Side-chain replacements in a nanobody designed against an FtsZ C-terminal domain-containing protein

The target is a cell division protein FtsZ C-terminal domain-containing protein from Arcobacteraceae.

Target sequence: MNENIIVDDADYKTILSKGGRVERFSGSFHNNDSEESVLKPIMNDLKYAKGLLVKFTLSNEDLSLGDIEKFMIKINEITNKDAAIIFGVYYEDLKAGTFKCDILISGLPEN

Starting nanobody, numbered sequentially along its chain: EVQLVESGGGLVQAGGSLRLSCVASGIRIRFARLAWYRQPPGNERDWVATIYFGLTDYADSVKGRFTVSRDNAKNTLYLQMNSLEPEDTATYYCWDQARNIWGQGTLVTVSS

This is the structural model for those sequences.
Amino acid sequence: MNENIIVDDADYKTILSKGGRVERFSGSFHNNDSEESVLKPIMNDLKYAKGLLVKFTLSNEDLSLGDIEKFMIKINEITNKDAAIIFGVYYEDLKAGTFKCDILISGLPEN
Amino acid sequence: EVQLVESGGGLVQAGGSLRLSCVASGIRIRFARLAWYRQPPGNERDWVATIYFGLTDYADSVKGRFTVSRDNAKNTLYLQMNSLEPEDTATYYCWDQARNIWGQGTLVTVSS
């Protein structure tokens, strides 16, 4: 049985409290996509972030936590070990094999 | 609301072993960066060990003697402490890094 891992308002406040510049990332992907291809647009931001709120929304037909764990591991590897990282996982009626990823990134240095 | 509750502390002779537990509610520990800290009597809290995903790290003073692990099904973090020394006497706390939340602590006393 697949259960949501809920991110609440307190979690958003925690991440936004890191201050700095804020960026948002959203995309739709296949669970067979490589970690590098999914994360490429935000690779540099991940290195400098002080806070991340990472939300995955999985196809409820065929995906589970195991199918997207590689992306969570890669995000954790790239991101500074002192940064706050909060993950959420949700399930929706999406095309089989696909997931959405929405990431709030905070604490970035100013341009 | 996130809560962390430690248990398993007690009195043990030098050379002995204990396993501490930290039961979490309101979060899934599988996805949390969690740590063990300890506070010796009259001193500040010292870092002991960290776990996040499959990665662990240890303070030099406990490396080789202590092991951090987790049971995702029970949503519980463990600290296995072997070859205990009187210097390991402290209140042990678990900590959720992202939310800066501490448990209440569990006292470990190592007698010589």

All structures and outcomes described here are computed predictions rather than experimental measurements.

The first variant is Y52S+F53Y+A98D. In the starting binder, Tyr52 rests against target Asn76, Phe53 against Met72, Ile73, Asn76 and Phe87, and Ala98 against Ala84 and Ile86. Computed binding goes down sharply. Ser52 only grazes Asn76, Tyr53 loses Met72 and Ile73, and binder Arg33 gives up several backbone hydrogen bonds. Asp98 bonds to the Ile85 backbone, apparently too little compensation.

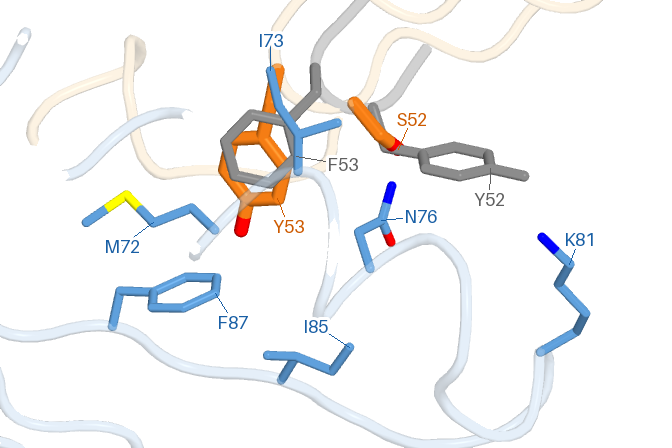
F53Y and Y52S near target Met72, Ile73, Asn76 and Phe87, with old side chains gray, new ones orange and target residues blue. Throughout, dashed lines are the polar contacts of just the one model drawn; some don't hold up in repeat predictions, and the text doesn't count them.

R33G+F53Y+R99I alters Phe53 and two arginines. Binder Arg33 hydrogen-bonds to the target backbone at Asn76, Asn80, Lys81 and Ala83, while Arg99 forms a salt bridge with Asp11 and lies against Ile86. Predicted affinity decreases greatly. The nanobody adopts another pose, with Tyr53 against target Phe25, Phe29 and Pro41, suggesting that too few anchors remain at the original site.

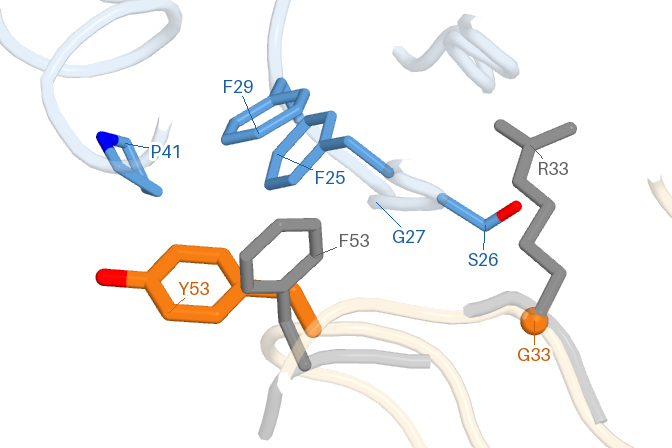
F53Y and R33G near target Phe25, Ser26, Phe29 and Pro41, with the old binder superposed on the new pose.

F53L+R99I replaces the binder's ring on the Met72 and Ile73 helix and its charged partner for Asp11. The variant scores far below the starting design, and no reliable pose emerges. Leucine offers less surface and isoleucine cannot form a salt bridge, so either could be responsible.

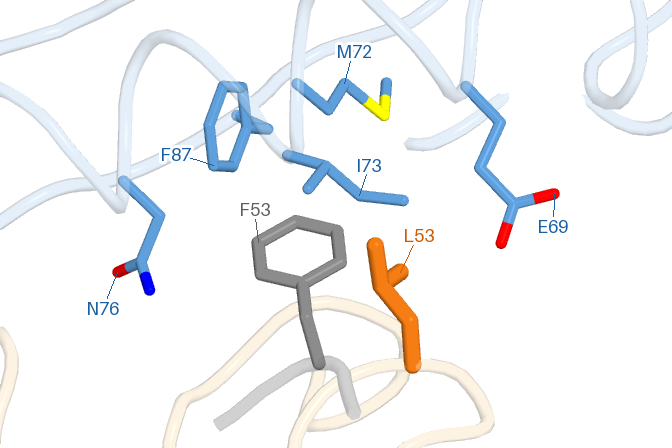
F53L beside target Met72, Ile73, Asn76 and Phe87.

F31R changes only the CDR1 phenylalanine that sits among target Ile5, Leu65, Met72 and Phe87. It is predicted to destabilize the complex severely, leaving the binder's placement uncertain. A charged group is probably costly to bury in so hydrophobic a patch.

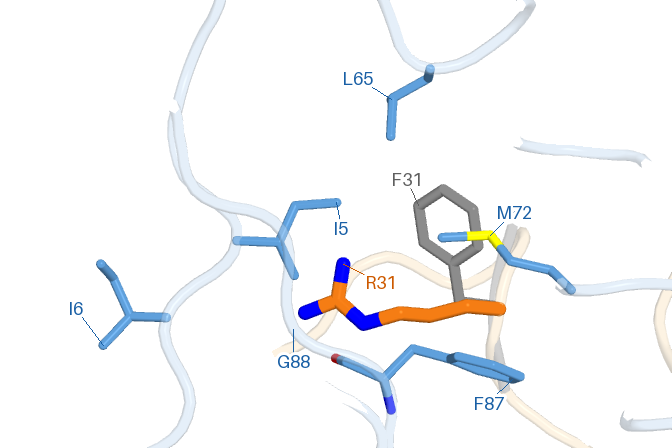
F31R near target Ile5, Leu65, Met72 and Phe87, with the variant superposed on the earlier pose.

F31M+R99Q puts methionine at that same patch and glutamine in place of the arginine paired with target Asp11. Predicted binding is greatly reduced, without a dependable pose. A flexible chain may substitute poorly for a ring, although the missing charge could matter as much.

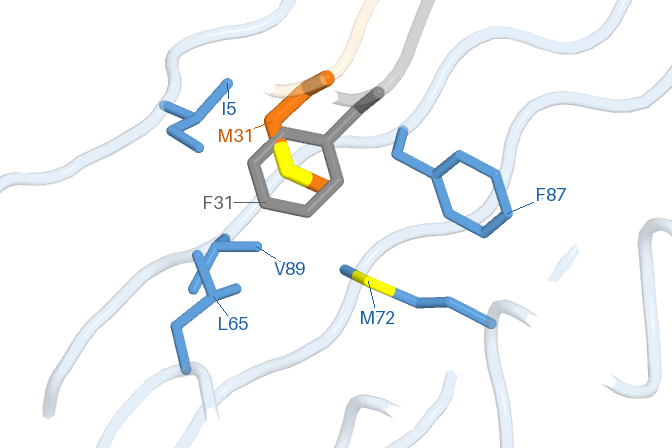
F31M beside target Ile5, Leu65, Met72 and Phe87.

R30P+F31I+R99D again changes Phe31 and Arg99, together with binder Arg30, which forms a salt bridge to target Glu69. Computed binding drops far below that of the start, and the model settles on no convincing complex. Proline constrains the loop, isoleucine lacks a ring, and aspartate would face the like charge of Asp11; their effects cannot be separated.

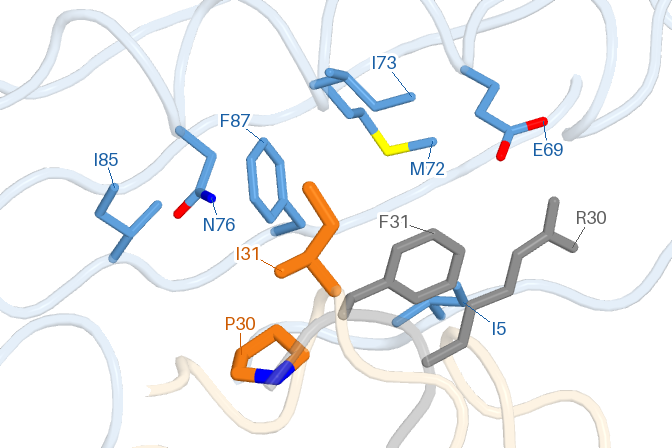
F31I and R30P near target Ile5, Glu69, Met72 and Phe87.

R33K+F53W+R99K exchanges the binder's backbone-bonding Arg33 and Asp11-pairing Arg99 for lysines, and enlarges the ring beside target Met72. Predicted affinity decreases steeply, with no trustworthy pose. Preserving charge and aromaticity is evidently insufficient: lysine may not reproduce arginine's spread of hydrogen bonds, or tryptophan may be too bulky.

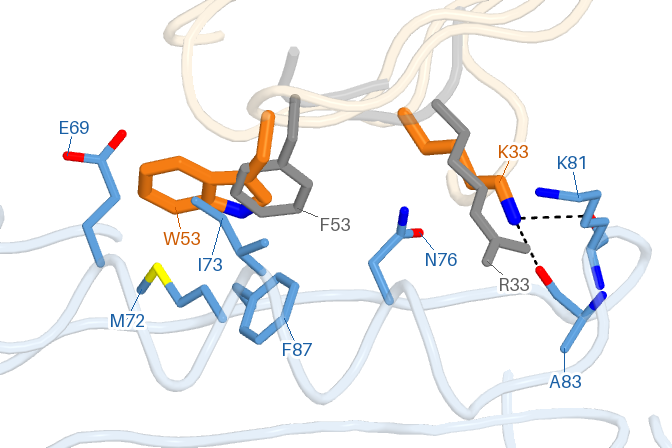
R33K and F53W near target Met72, Ile73, Asn76, Lys81 and Ala83.

R28D reverses the charge of a CDR1 residue lying against target Ile5. Predicted binding is essentially unchanged, and the starting design remains the current lead. Asp28 still touches Ile5, so this contact seems indifferent to charge. Binder Arg30 loses its salt bridge to Glu69 without evident net cost.

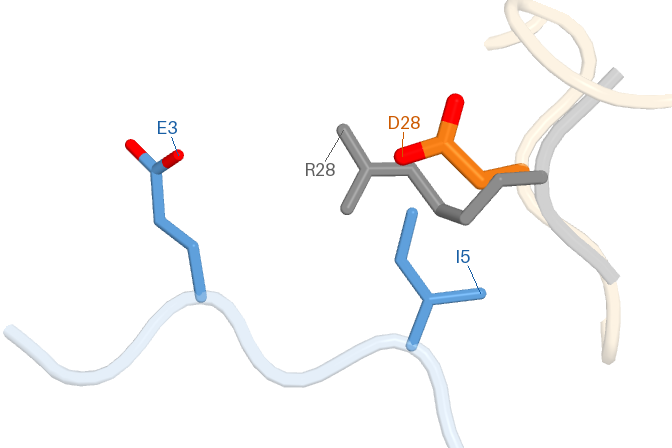
R28D beside target Glu3 and Ile5.

F31Y+G54D adds a hydroxyl to the binder's ring in the Ile5, Leu65, Met72 and Phe87 patch, and replaces a CDR2 glycine with no stable target contact. Computed binding goes up, and this variant becomes the current lead. Tyr31 keeps the first three partners, loses Phe87 and hydrogen-bonds to Glu69. Binder Tyr52 now reaches Phe87 and the Met72 backbone, while Phe53 trades Asn76 and Phe87 for Glu69. The ring's new polar contact is a plausible cause, but Asp54, though it has no steady partner, may influence the loop.

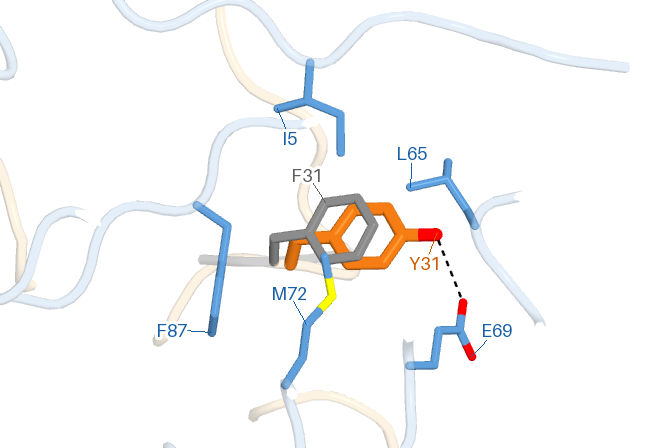
F31Y among target Ile5, Leu65, Glu69, Met72 and Phe87.

A98G removes the CDR3 methyl group that meets target Ala84 and Ile86. The variant scores about level with the current lead and is not kept. Gly98 only brushes that strand and nearby Thr14 and Ile15, implying that the methyl contributes little.

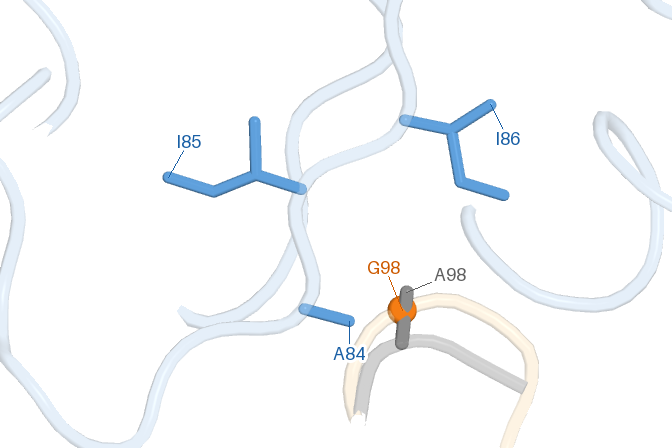
A98G beside target Ala84, Ile85 and Ile86.

Y31F+Y52G+Q97Y removes the hydroxyl bonded to target Glu69, the ring touching Met72, Asn76 and Phe87, and the CDR3 glutamine bonded to the Lys81 and Ala83 backbone. Predicted binding is strongly reduced. Phe31 regains Phe87 but loses Glu69, Gly52 scarcely meets Asn76, and Tyr97 simply leans on Asp82. Hydrogen bonds vanish at all three positions, so this variant alone cannot identify the costly replacement.

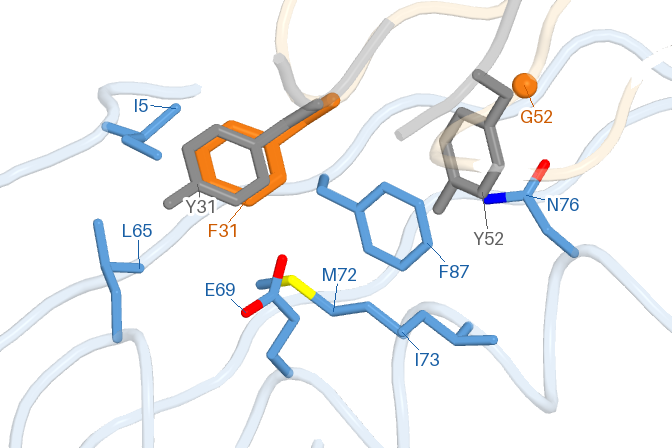
Y31F and Y52G near target Leu65, Glu69, Met72, Asn76 and Phe87.

Y52G alone removes the binder's tyrosine from target Met72, Asn76 and Phe87. Predicted affinity increases, and the replacement is carried into the current lead. The Gly52 backbone hydrogen-bonds to Asn76, and neighbouring Phe53 leaves Glu69 to recover Asn76 and Phe87. The tyrosine may have been crowding Phe53 out of a better seat. The preceding loss therefore probably arose from Y31F, Q97Y or both.

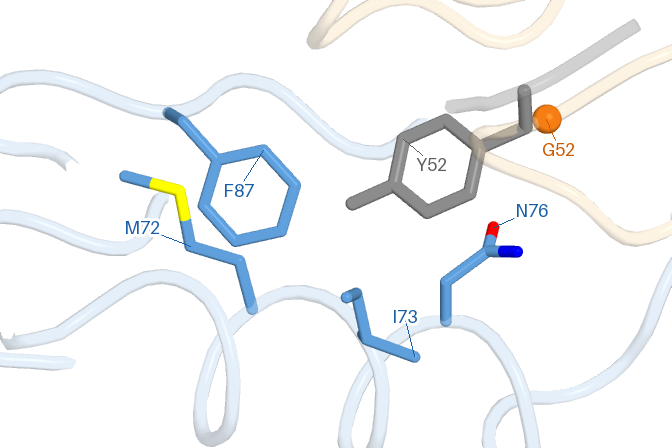
Y52G beside target Met72, Ile73, Asn76 and Phe87.

L55T+R99N changes binder Leu55, in only faint contact with target Asn76, and Arg99, which engages Asp11 and Ile86. The pair is predicted to destabilize the complex markedly, and no clear pose is found. Short, neutral asparagine is the likelier cause, since Leu55 had little contact to lose, but neither replacement is isolated.

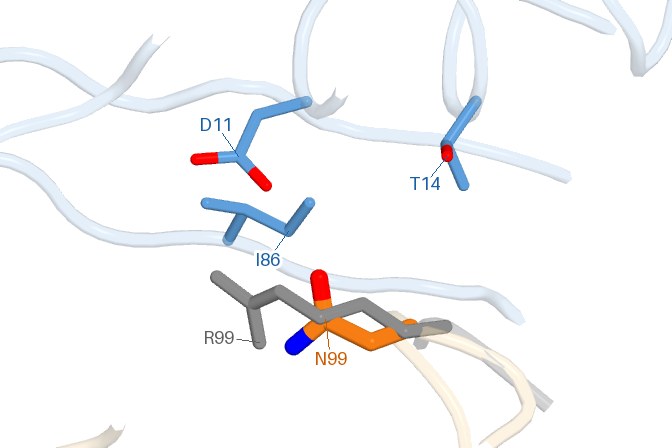
R99N near target Asp11, Thr14 and Ile86, with the variant superposed on the earlier pose.

Q97E turns the binder's amide, here bonded to the backbone of target Lys81, Asp82 and Ala83, into a carboxylate. Computed binding goes down drastically, and the pose becomes unreliable. Glutamate has nearly the same shape but cannot donate hydrogen bonds to backbone carbonyls, and Asp82 may repel it.

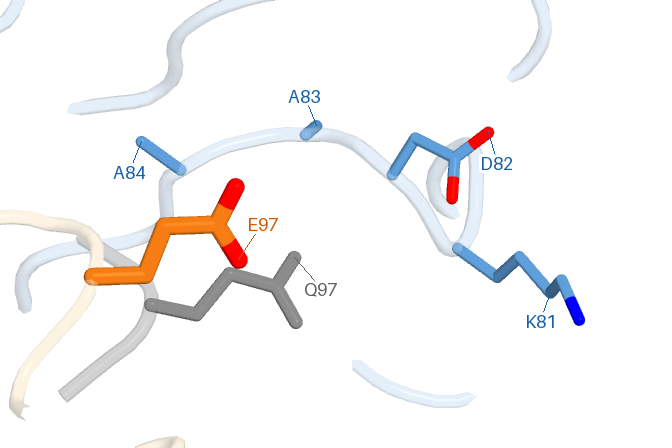
Q97E beside target Lys81, Asp82, Ala83 and Ala84.

Q97Y places an aromatic ring where that glutamine meets the same target loop. The variant scores below the current lead, though by a smaller margin than Q97E. Tyr97 rests on Asp82 without the backbone bonds, while binder Ala98 loses Ala84 and Arg99 loses Ile86. The bulkier residue seems to loosen the whole CDR3 contact.

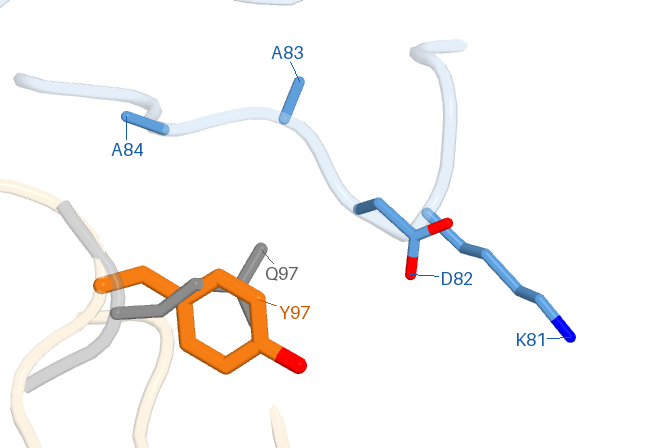
Q97Y beside target Lys81, Asp82, Ala83 and Ala84.

Y31F+Q97R removes the binder's hydroxyl at target Glu69 and lengthens the side chain bonded to the Lys81 to Ala83 loop. Predicted affinity decreases by a wide margin. Arg97 forms a salt bridge and a backbone bond with Asp82, but the bonds to Lys81 and Ala83 disappear. Phe31 trades Glu69 for Phe87, and binder Arg28 loses a backbone bond to Asn4. The new charge pair apparently cannot offset these combined losses.

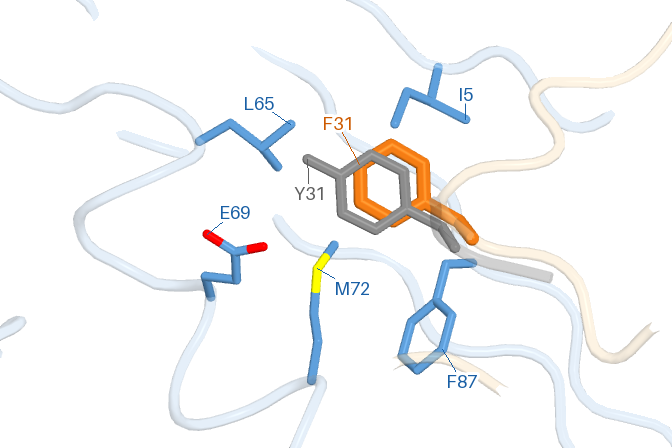
Y31F among target Ile5, Leu65, Glu69, Met72 and Phe87.

R30Y+L34M+A98G replaces binder Arg30, paired with target Glu69, Leu34, which has no lasting target contact, and Ala98, beside Ala84 and Ile86. Predicted binding is improved, and all three enter the current lead. Tyr30 lies against Glu69 and hydrogen-bonds to it, taking over from Tyr31, while Arg28 loses its Asn4 bond. Met34 has no steady partner, and Gly98 touches the target only lightly. Since A98G was neutral earlier, Tyr30 or an indirect effect of Met34 seems the likelier source, but the contacts do not settle this.

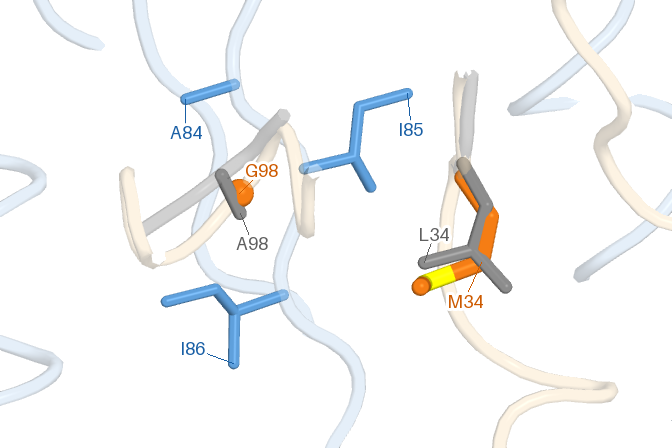
A98G and L34M, shown with target Ala84, Ile85 and Ile86.

R33E reverses the charge of the binder residue that bonds to the target backbone at Asn76, Thr79, Asn80, Lys81 and Ala83, and also lies against Ile85. Computed binding falls steeply, and no credible pose remains. Arginine probably caps the carbonyls exposed where the target helix ends, which glutamate would instead repel.

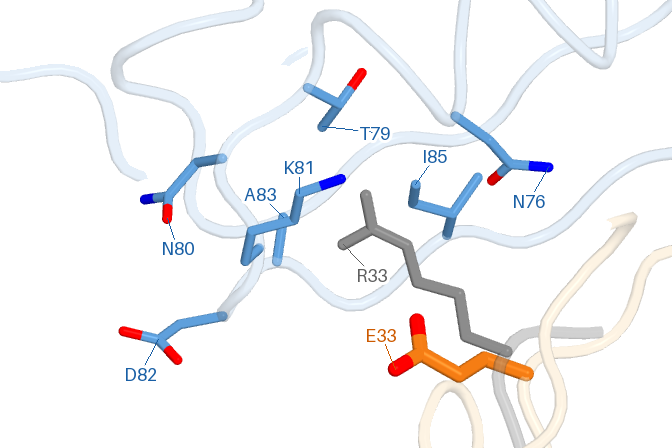
R33E near target Asn76, Thr79, Asn80, Lys81 and Ala83.

The best design overall carries R30Y+F31Y+L34M+Y52G+G54D+A98G. It scores far above the start, and its interface is predicted with confidence.

Final sequence: EVQLVESGGGLVQAGGSLRLSCVASGIRIYYARMAWYRQPPGNERDWVATIGFDLTDYADSVKGRFTVSRDNAKNTLYLQMNSLEPEDTATYYCWDQGRNIWGQGTLVTVSS

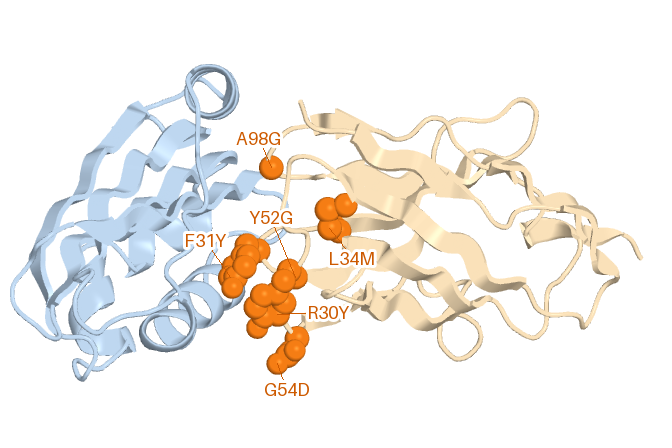
The final complex, with the target pale blue, the binder pale orange and side chains that differ from the start as orange spheres.

The predictions favor a binder that combines aromatic packing with hydrogen bonds to the target's exposed backbone. Binder position 31 suits an aromatic ring against target Ile5, Leu65 and Met72, and position 53 suits phenylalanine against Met72, Ile73, Asn76 and Phe87, helped by glycine at 52. Target Glu69 accepts a tyrosine hydroxyl from position 30 or 31 and does not appear to need a salt bridge. Arg33 and Gln97 supply the hydrogen-bond donors for the stretch from Asn76 to Ala83. Arg99, on Asp11 and Ile86, also appears worth keeping, although it and Phe53 were only ever replaced alongside other residues. Positions 28 and 98 tolerate the replacements made there singly. The predictions disfavor arginine in the hydrophobic patch at 31, acidic residues at 33 or 97, and a bulky ring at 97.